# Reading a nanobody interface with a CinA domain

The starting design is a nanobody (VHH) with no reliably predicted position on its target, a bacterial CinA C-terminal domain-containing protein. All structures and outcomes here come from a structural model and are plausible but untested predictions.

Target sequence: MEKKLLETIKKVHVFFKQNGYTLSVAESCTGGLISHLITALPGASIFFEAGVVSYSADAKSSLLEVSRDCINRYGVVSPETAREMAEKIRRLTDTDFSLSTTGNLGPDVLEGKERGLIFIAVRMRRKTAVRELRLKGPRGKIKEEASLLALQFLLEIADKQETDQRKFR

Starting nanobody: QVQLVESGGGLVQPGGSLRLSCAASGRFEEIPNINWVRQPPGKGLEWVSGIWLAVNWKTYADSVEGRFTIIRDNDKKMVYLQMTSLKTEDTAVYYCARTDGRRREIEYEGQGTQVTVSS

Folding the sequences together gives this model.
């Protein structure tokens, strides 16, 4: 896990620095771990604009401007909330990409959803991609794995965006 | 400045294999990304594969994933494109190219190397 985390963070730094892209992060269930991992290597300030932890439903509205209707209709553990979190943090920070996480680490069921159900989202200018994760194990292991998978999802989506927009000279 | 020169093209039957070479001169370690691009007959350029040298991160177009492998050799300042399971639609002039600065522009300087996949 630790070695794979480091490899992934190095790729994030290389990709964003070399392409001149900027990144913001909106975390819930990961509790700031993604932001911590990004900033663990020097030079994060070149591309990383902000990480916001909106842990409660109220904080999602007050800090990120996630709509109350979205939270009331779909809950905080939902693809809709993950999507809004990514869209709102990107708008607030004016970054090229944003990444969001929300989910249930357990041990209890939350909103009728099982422990380990997590949604991650990546937002770019015109498109938001969302992925569902179903993770198992102790709370701390789920949190680490969700953070790793979120960063890997970010790279997957961002690389596809870069490839689709390539120009030749 | 780094110059990239491709070679290794040829005539091969469908299902065959071929390895292209990209020789780098100058400051190889300063290149963030090396790419393979191709131009099929009568069509525009399309990206094939790339490698982020600092982290050995390799990426491929959907059309070639699983069939092509990009390979680096730092000692020889070479990058290769190992092509297998070749199809007639892989027929093209292939270029190796570098990424230019902060934009997503790919620069190629060589004359290209012709790959022809034909029965």
């Amino acid at each position: 896990m630790e070695k794979k985390l480091l490899e992934t963070i190095k790729k994030v730094h290389v990709f964003f620095k070399q392409n001149g892209y900027t990144l913001s992060v909106a975390e819930s269930c990961t509790g700031g771990l993604i932001s911590h991992l990004i900033t663990a290597l020097p030079g994060a300030s070149i591309f990383f604009e902000a990480g916001v932890v909106s842990y409660s439903a109220d904080a999602k509205s007050s800090l990120l401007e996630v709509s109350r209707d979205c939270i009331n209709r779909y809950g905080v553990v939902s693809p809709e909330t993950a999507r809004e979190m990514a869209e709102k943090i990107r708008r607030l920070t004016d970054t090229d990409f944003s990444l969001s996480t929300t989910g249930n680490l357990g041990p209890d069921v939350l909103e009728g959803k099982e422990r380990g159900l997590i949604f991650i989202a990546v937002r770019m200018r015109r498109k938001t991609a969302v992925r569902e994760l179903r993770l198992k194990g102790p709370r701390g292991k789920i949190k680490e794995e969700a953070s790793l998978l979120a960063l890997q999802f970010l790279l997957e989506i961002a690389d596809k965006q870069e490839t689709d927009q390539r120009k030749f000279r | 400045q780094v110059q990239l020169v491709e070679s290794g093209g040829g005539l091969v039957q469908p299902g065959g294999s071929l390895r292209l070479s990209c020789a780098a001169s100058g400051r190889f370690e300063e290149i963030p990304n090396i790419n393979w691009v191709r131009q099929p007959p009568g069509k525009g350029l399309e990206w094939v594969s790339g490698i982020w040298l600092a982290v050995n991160w390799k990426t491929y177009a959907d059309s070639v994933e699983g069939r092509f492998t990009i390979i680096r050799d730092n000692d020889k300042k070479m990058v290769y494109l190992q092509m297998t399971s070749l199809k007639t639609e892989d027929t093209a002039v292939y270029y190796c190219a570098r990424t230019d600065g902060r934009r997503r522009e790919i620069e190629y300087e060589g004359q290209g190397t012709q790959v022809t996949v034909s029965s």

Numbering runs sequentially along each chain, without an antibody scheme. Each mutant is built on and compared with the template, the best design so far.

## The binder's loops and nearby framework

What do G101D and R104N do in the binder's third variable loop, CDR3? The mutant underperforms in silico and is dropped. The loop becomes more negative, but neither version docks reliably, so contacts cannot explain the result.

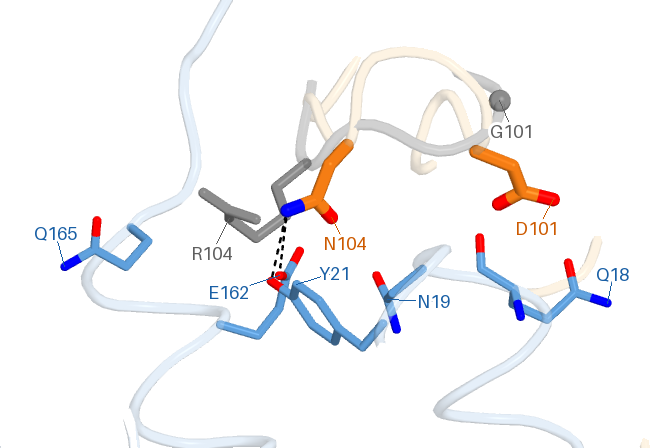
G101D and R104N near target Q18, N19, Y21 and E162, with old side chains gray, new ones orange and target residues blue. Each close-up shows one of several predicted models, with close polar atoms joined by dashes; the description keeps to bonds found in a majority of the models.

How does A54N in CDR2 fare with the CDR3 charge reversals R102E and E105R? Predicted affinity falls, and the template stays. Swapping the charges leaves the binder's placement uncertain, with no contacts to interpret.

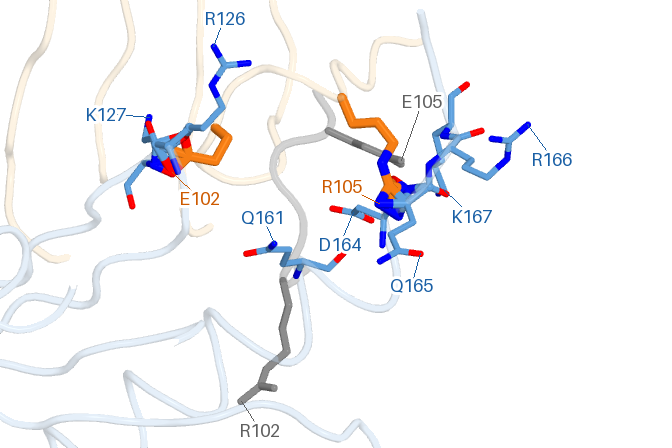
R102E and E105R near target R126, K127, D164 and R166, with the old binder laid onto the new pose.

What if D100W, R104M and E105G replace charged CDR3 residues with neutral ones? Predicted affinity is lower, so none is kept. Tryptophan and methionine offer nonpolar surface, yet no dependable binding mode emerges.

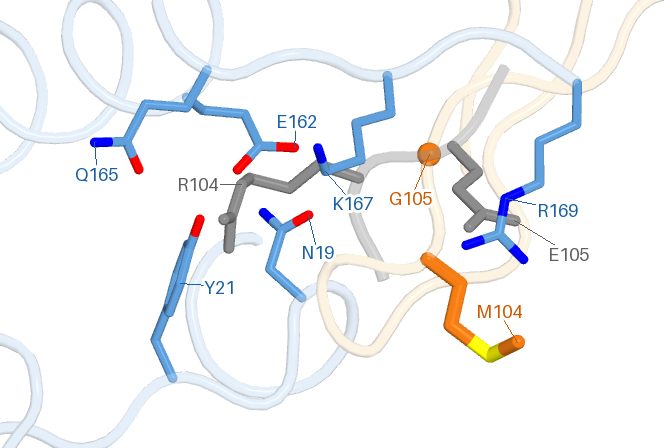
R104M and E105G near target Y21, E162, K167 and R169.

What comes of N35R, just past CDR1, with R102Y and Y108F in CDR3? The set is predicted to destabilize the complex and is discarded. The binder still lacks a settled position, leaving the cause unknown.

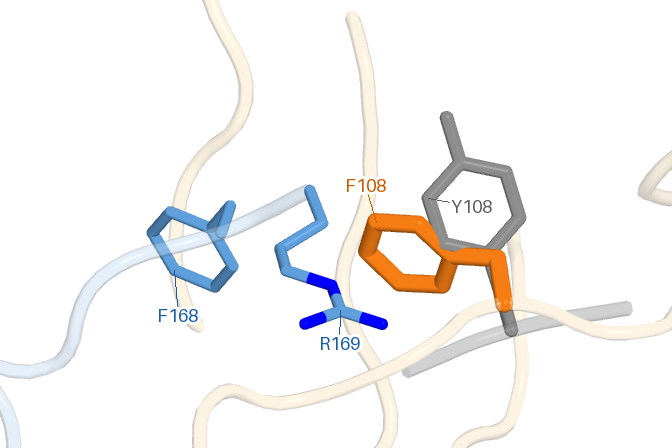
Y108F beside target F168 and R169.

How does CDR3 respond to G101P and E107L? Predicted affinity rises, and this mutant becomes the template. A defined pose appears, with binder P101 against the target's helical Q18 and N19, and L107 against R169 in its C-terminal tail. Proline may stiffen the loop while leucine covers arginine's nonpolar stem, though neither is tested alone.

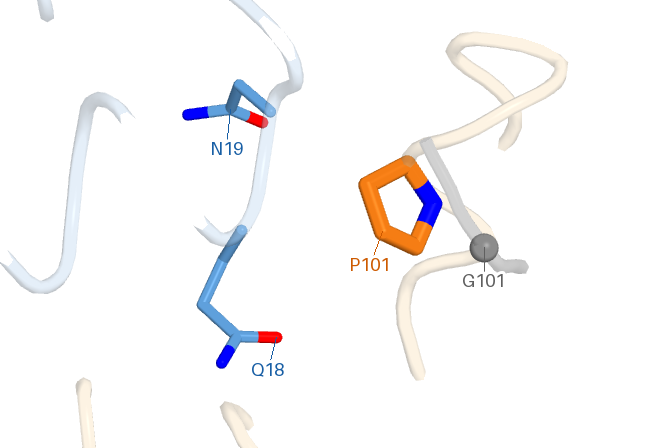
G101P beside target Q18 and N19.

## CDR2 and the target's helices

What follows from V55Y in CDR2 with R103K in CDR3? The mutant underperforms badly in silico and is dropped. In the template, V55 rests on target K10 and K11, while R103 lies near the similarly charged target R169. The mutant loses its defined pose, perhaps because tyrosine crowds the helix, though R103K may contribute.

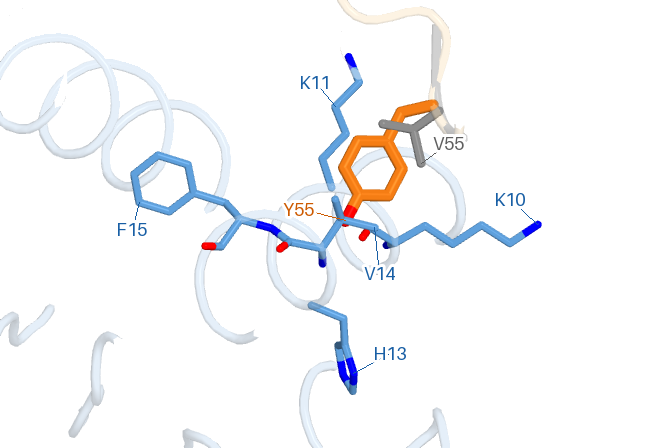
V55Y laid onto the template's pose, near target K10, K11 and V14.

Does exchanging CDR2 aromatics through W57Y matter? Predicted affinity falls sharply, so tryptophan stays. Binder W57 lies across target K11, F15, L155 and D159, whereas the mutant cannot be placed reliably. The smaller, more polar tyrosine probably cannot span this helical patch.

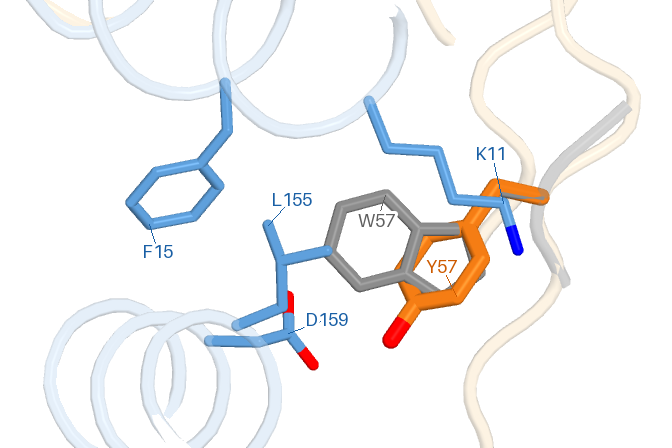
W57Y laid onto the template's pose, near target K11, F15, L155 and D159.

## Along the target's tail

What happens when N35Q accompanies L107E, which restores the starting glutamate? Predicted affinity is lower, and both are rejected. The template hydrogen-bonds to target R166 through N35 and covers R169 with L107, but the mutant has no clear pose. Glutamate's potential attraction to arginine apparently does not make up for what the pair disturbs.

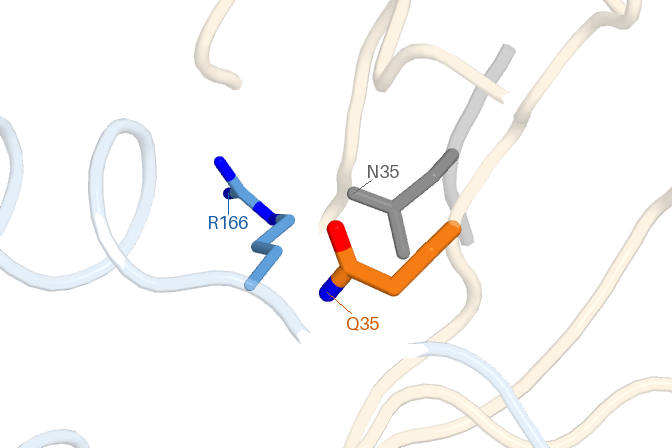
N35Q beside target R166.

How does I106L in CDR3 compare? Predicted affinity is essentially unchanged, and the template keeps isoleucine. Either residue nestles against target R166 and F168 and forms backbone hydrogen bonds with the backbone of K167 and R169. Binder E105 gains contact with target K167, without evident benefit.

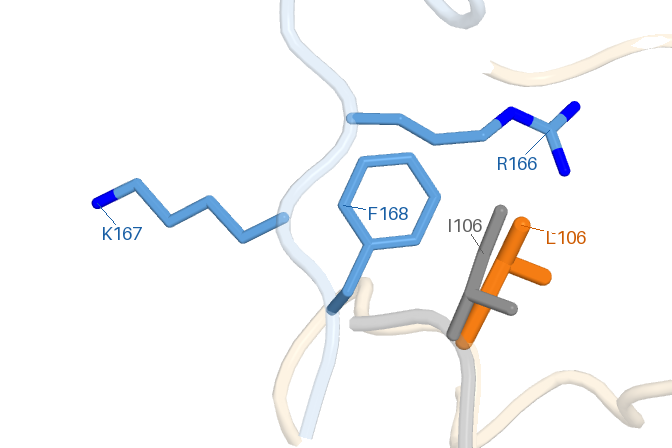
I106L beside target R166, K167 and F168.

And I106D at the same position? It is predicted to destabilize the complex severely and is discarded. Isoleucine's packing and backbone pairing give way to an uncertain pose. Since leucine is tolerated, the likely problem is burying a short, charged side chain beside target F168.

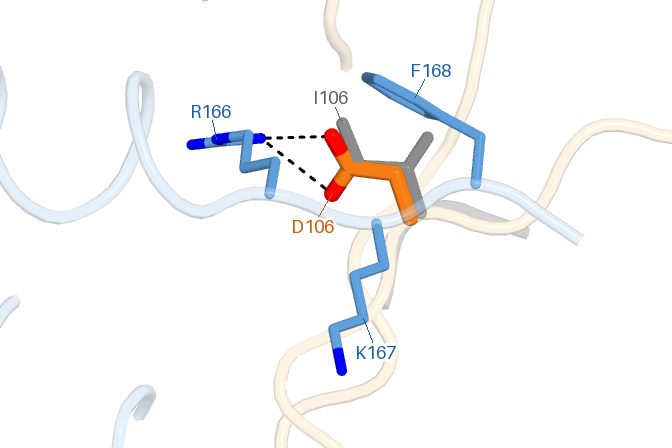
I106D beside target R166, K167 and F168.

What does N35I do on its own? Predicted affinity holds about level, and the template stands. The hydrogen bond to target R166 becomes a glancing contact. Elsewhere, binder R104 gains a hydrogen bond to target Y21, while Y108 loses its backbone bond to target R169. Asparagine's bond appears dispensable, or these shifts offset its loss.

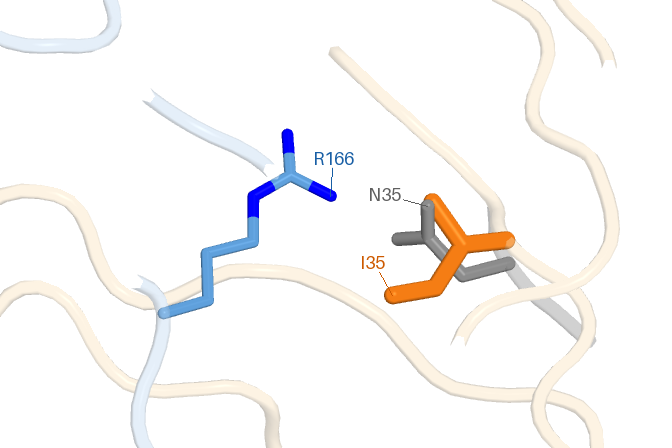
N35I beside target R166.

What about N35Y with P101S and Y108D in CDR3? Predicted affinity is far lower, so none carries forward. The template uses these positions to reach target R166, Q18 and N19, and R169, respectively, while the mutant finds no settled pose. Crowding, a looser loop or lost aromatic packing could each be responsible.

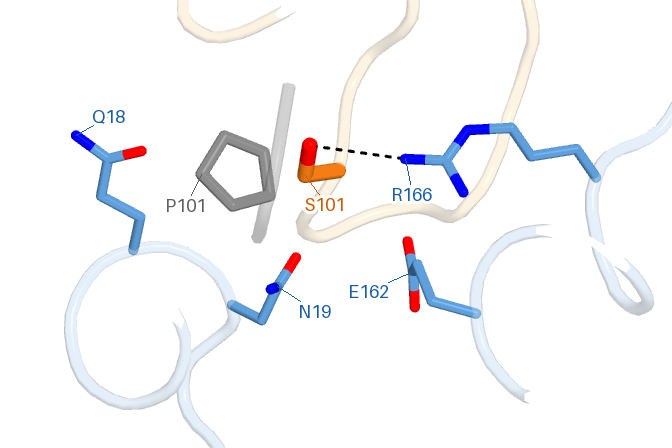
P101S near target Q18, N19, E162 and R166.

## Between the helices and the tail

What is the effect of adding acids through A54E in CDR2 and T99D in CDR3? The mutant outperforms the template in silico and replaces it. Neither old residue has a lasting target contact, but D99 forms a salt bridge with target R166 and E54 grazes target V14. Binder R104 also gains a salt bridge to target E162, while N35 loses its bond to R166. Charge pairing plausibly helps, though the mutations are not separated.

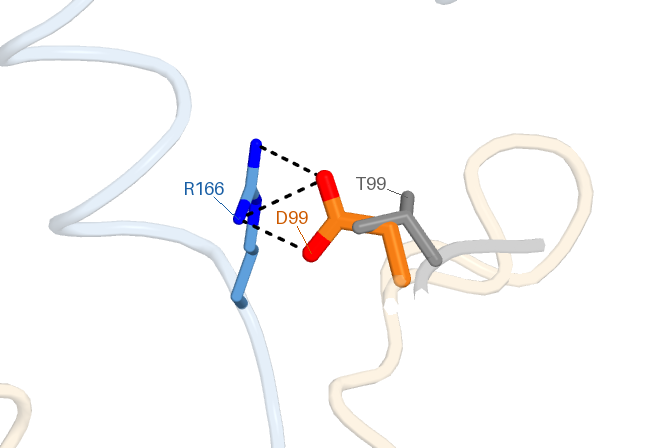
T99D beside target R166.

How does N35Q fare with T59K, just beyond CDR2? Predicted affinity falls, and both are dropped. Binder K59 turns a faint contact with target D159 into a salt bridge, and R104 gains a hydrogen bond to target Q165, while position 35 loses its light touch on R166. These contacts do not readily explain the decline.

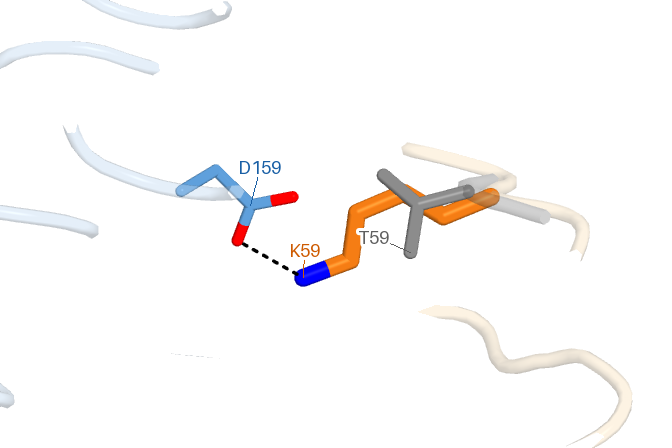
T59K beside target D159.

What results from P32L in CDR1 with L107T in CDR3? This pair underperforms in silico and is not kept. Binder L32 sits more fully on target Q18 than proline does, but T107 only brushes target R169. Packing lost at the tail may outweigh packing gained at the helix.

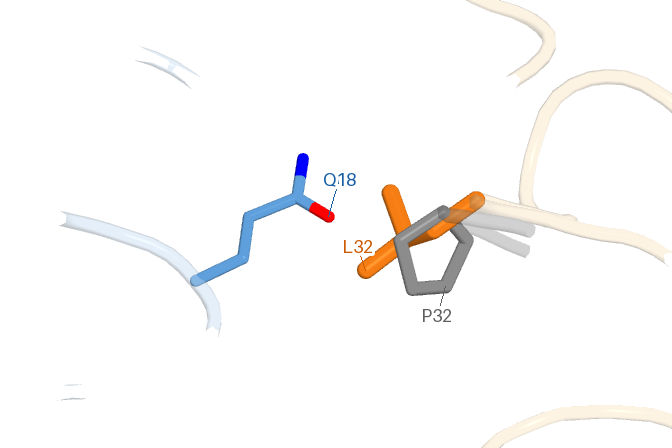
P32L beside target Q18.

How does the CDR2 aromatic exchange W52Y turn out? It is predicted to stabilize the complex and joins the template. Tryptophan contacts target V14, F15 and Q18, whereas tyrosine keeps F15 and hydrogen-bonds to D159. Binder E54 and T59 settle against target V14 and D159, respectively, as P101 leaves N19. The smaller ring may let its neighbors fit closer.

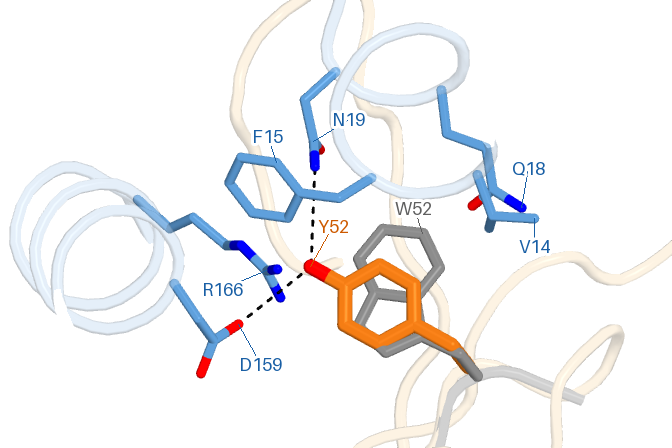
W52Y among target V14, F15, Q18, N19 and D159.

What do D99T, E105T and I106L do together in CDR3? Predicted affinity is higher, and all are kept. Position 99 trades its salt bridge with target R166 for a hydrogen bond to Q18's backbone. Position 105 gives up its salt bridge with target R169 but lies against K167 and R169, and L106 preserves isoleucine's contacts.

Elsewhere, binder R104 exchanges bonds with target E162 and the N19 backbone for bonds with D96 and the G20 backbone. Binder W47 meets target R166, and Y52 loses its bond to D159. Because I106L alone is neutral in an earlier template, the gain may come from the threonines or the combined rearrangement.

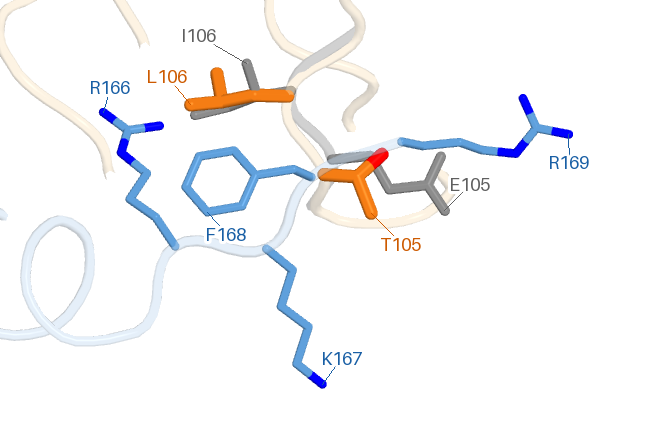
I106L and E105T near target R166, K167, F168 and R169, with the old binder laid onto the new pose.

## The whole interface

This last mutant is the best design, with a confidently modelled interface and far higher predicted affinity than the start. It carries W52Y, A54E, G101P, E105T, I106L and E107L.

Final nanobody: QVQLVESGGGLVQPGGSLRLSCAASGRFEEIPNINWVRQPPGKGLEWVSGIYLEVNWKTYADSVEGRFTIIRDNDKKMVYLQMTSLKTEDTAVYYCARTDPRRRTLLYEGQGTQVTVSS

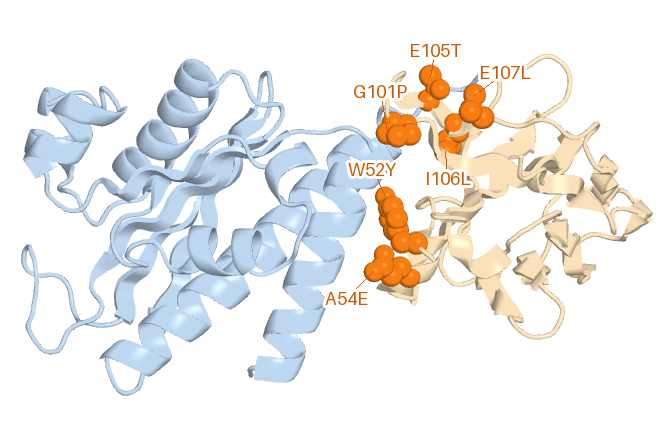
The final complex, with the target pale blue, the binder pale orange and side chains that differ from the start as orange spheres.

On the target's helices, the predictions favor tryptophan at binder position 57 across K11, F15, L155 and D159, tyrosine at 52 against F15, and a compact valine at 55. Along the tail, they favor leucine or isoleucine at 106, backbone pairing through 106 and 108, and nonpolar V37, L45 and W47 around target F168. Proline at 101 and leucine at 107 are favored as a pair, while R104 supplies a positive charge for target D96.

The predictions argue against tyrosine at 57 and aspartate at 106 and, less directly, against a bulky ring at 55 or polar residues at 107. They favor preserving nonpolar packing and backbone pairing, since an added salt bridge does not reliably raise predicted affinity.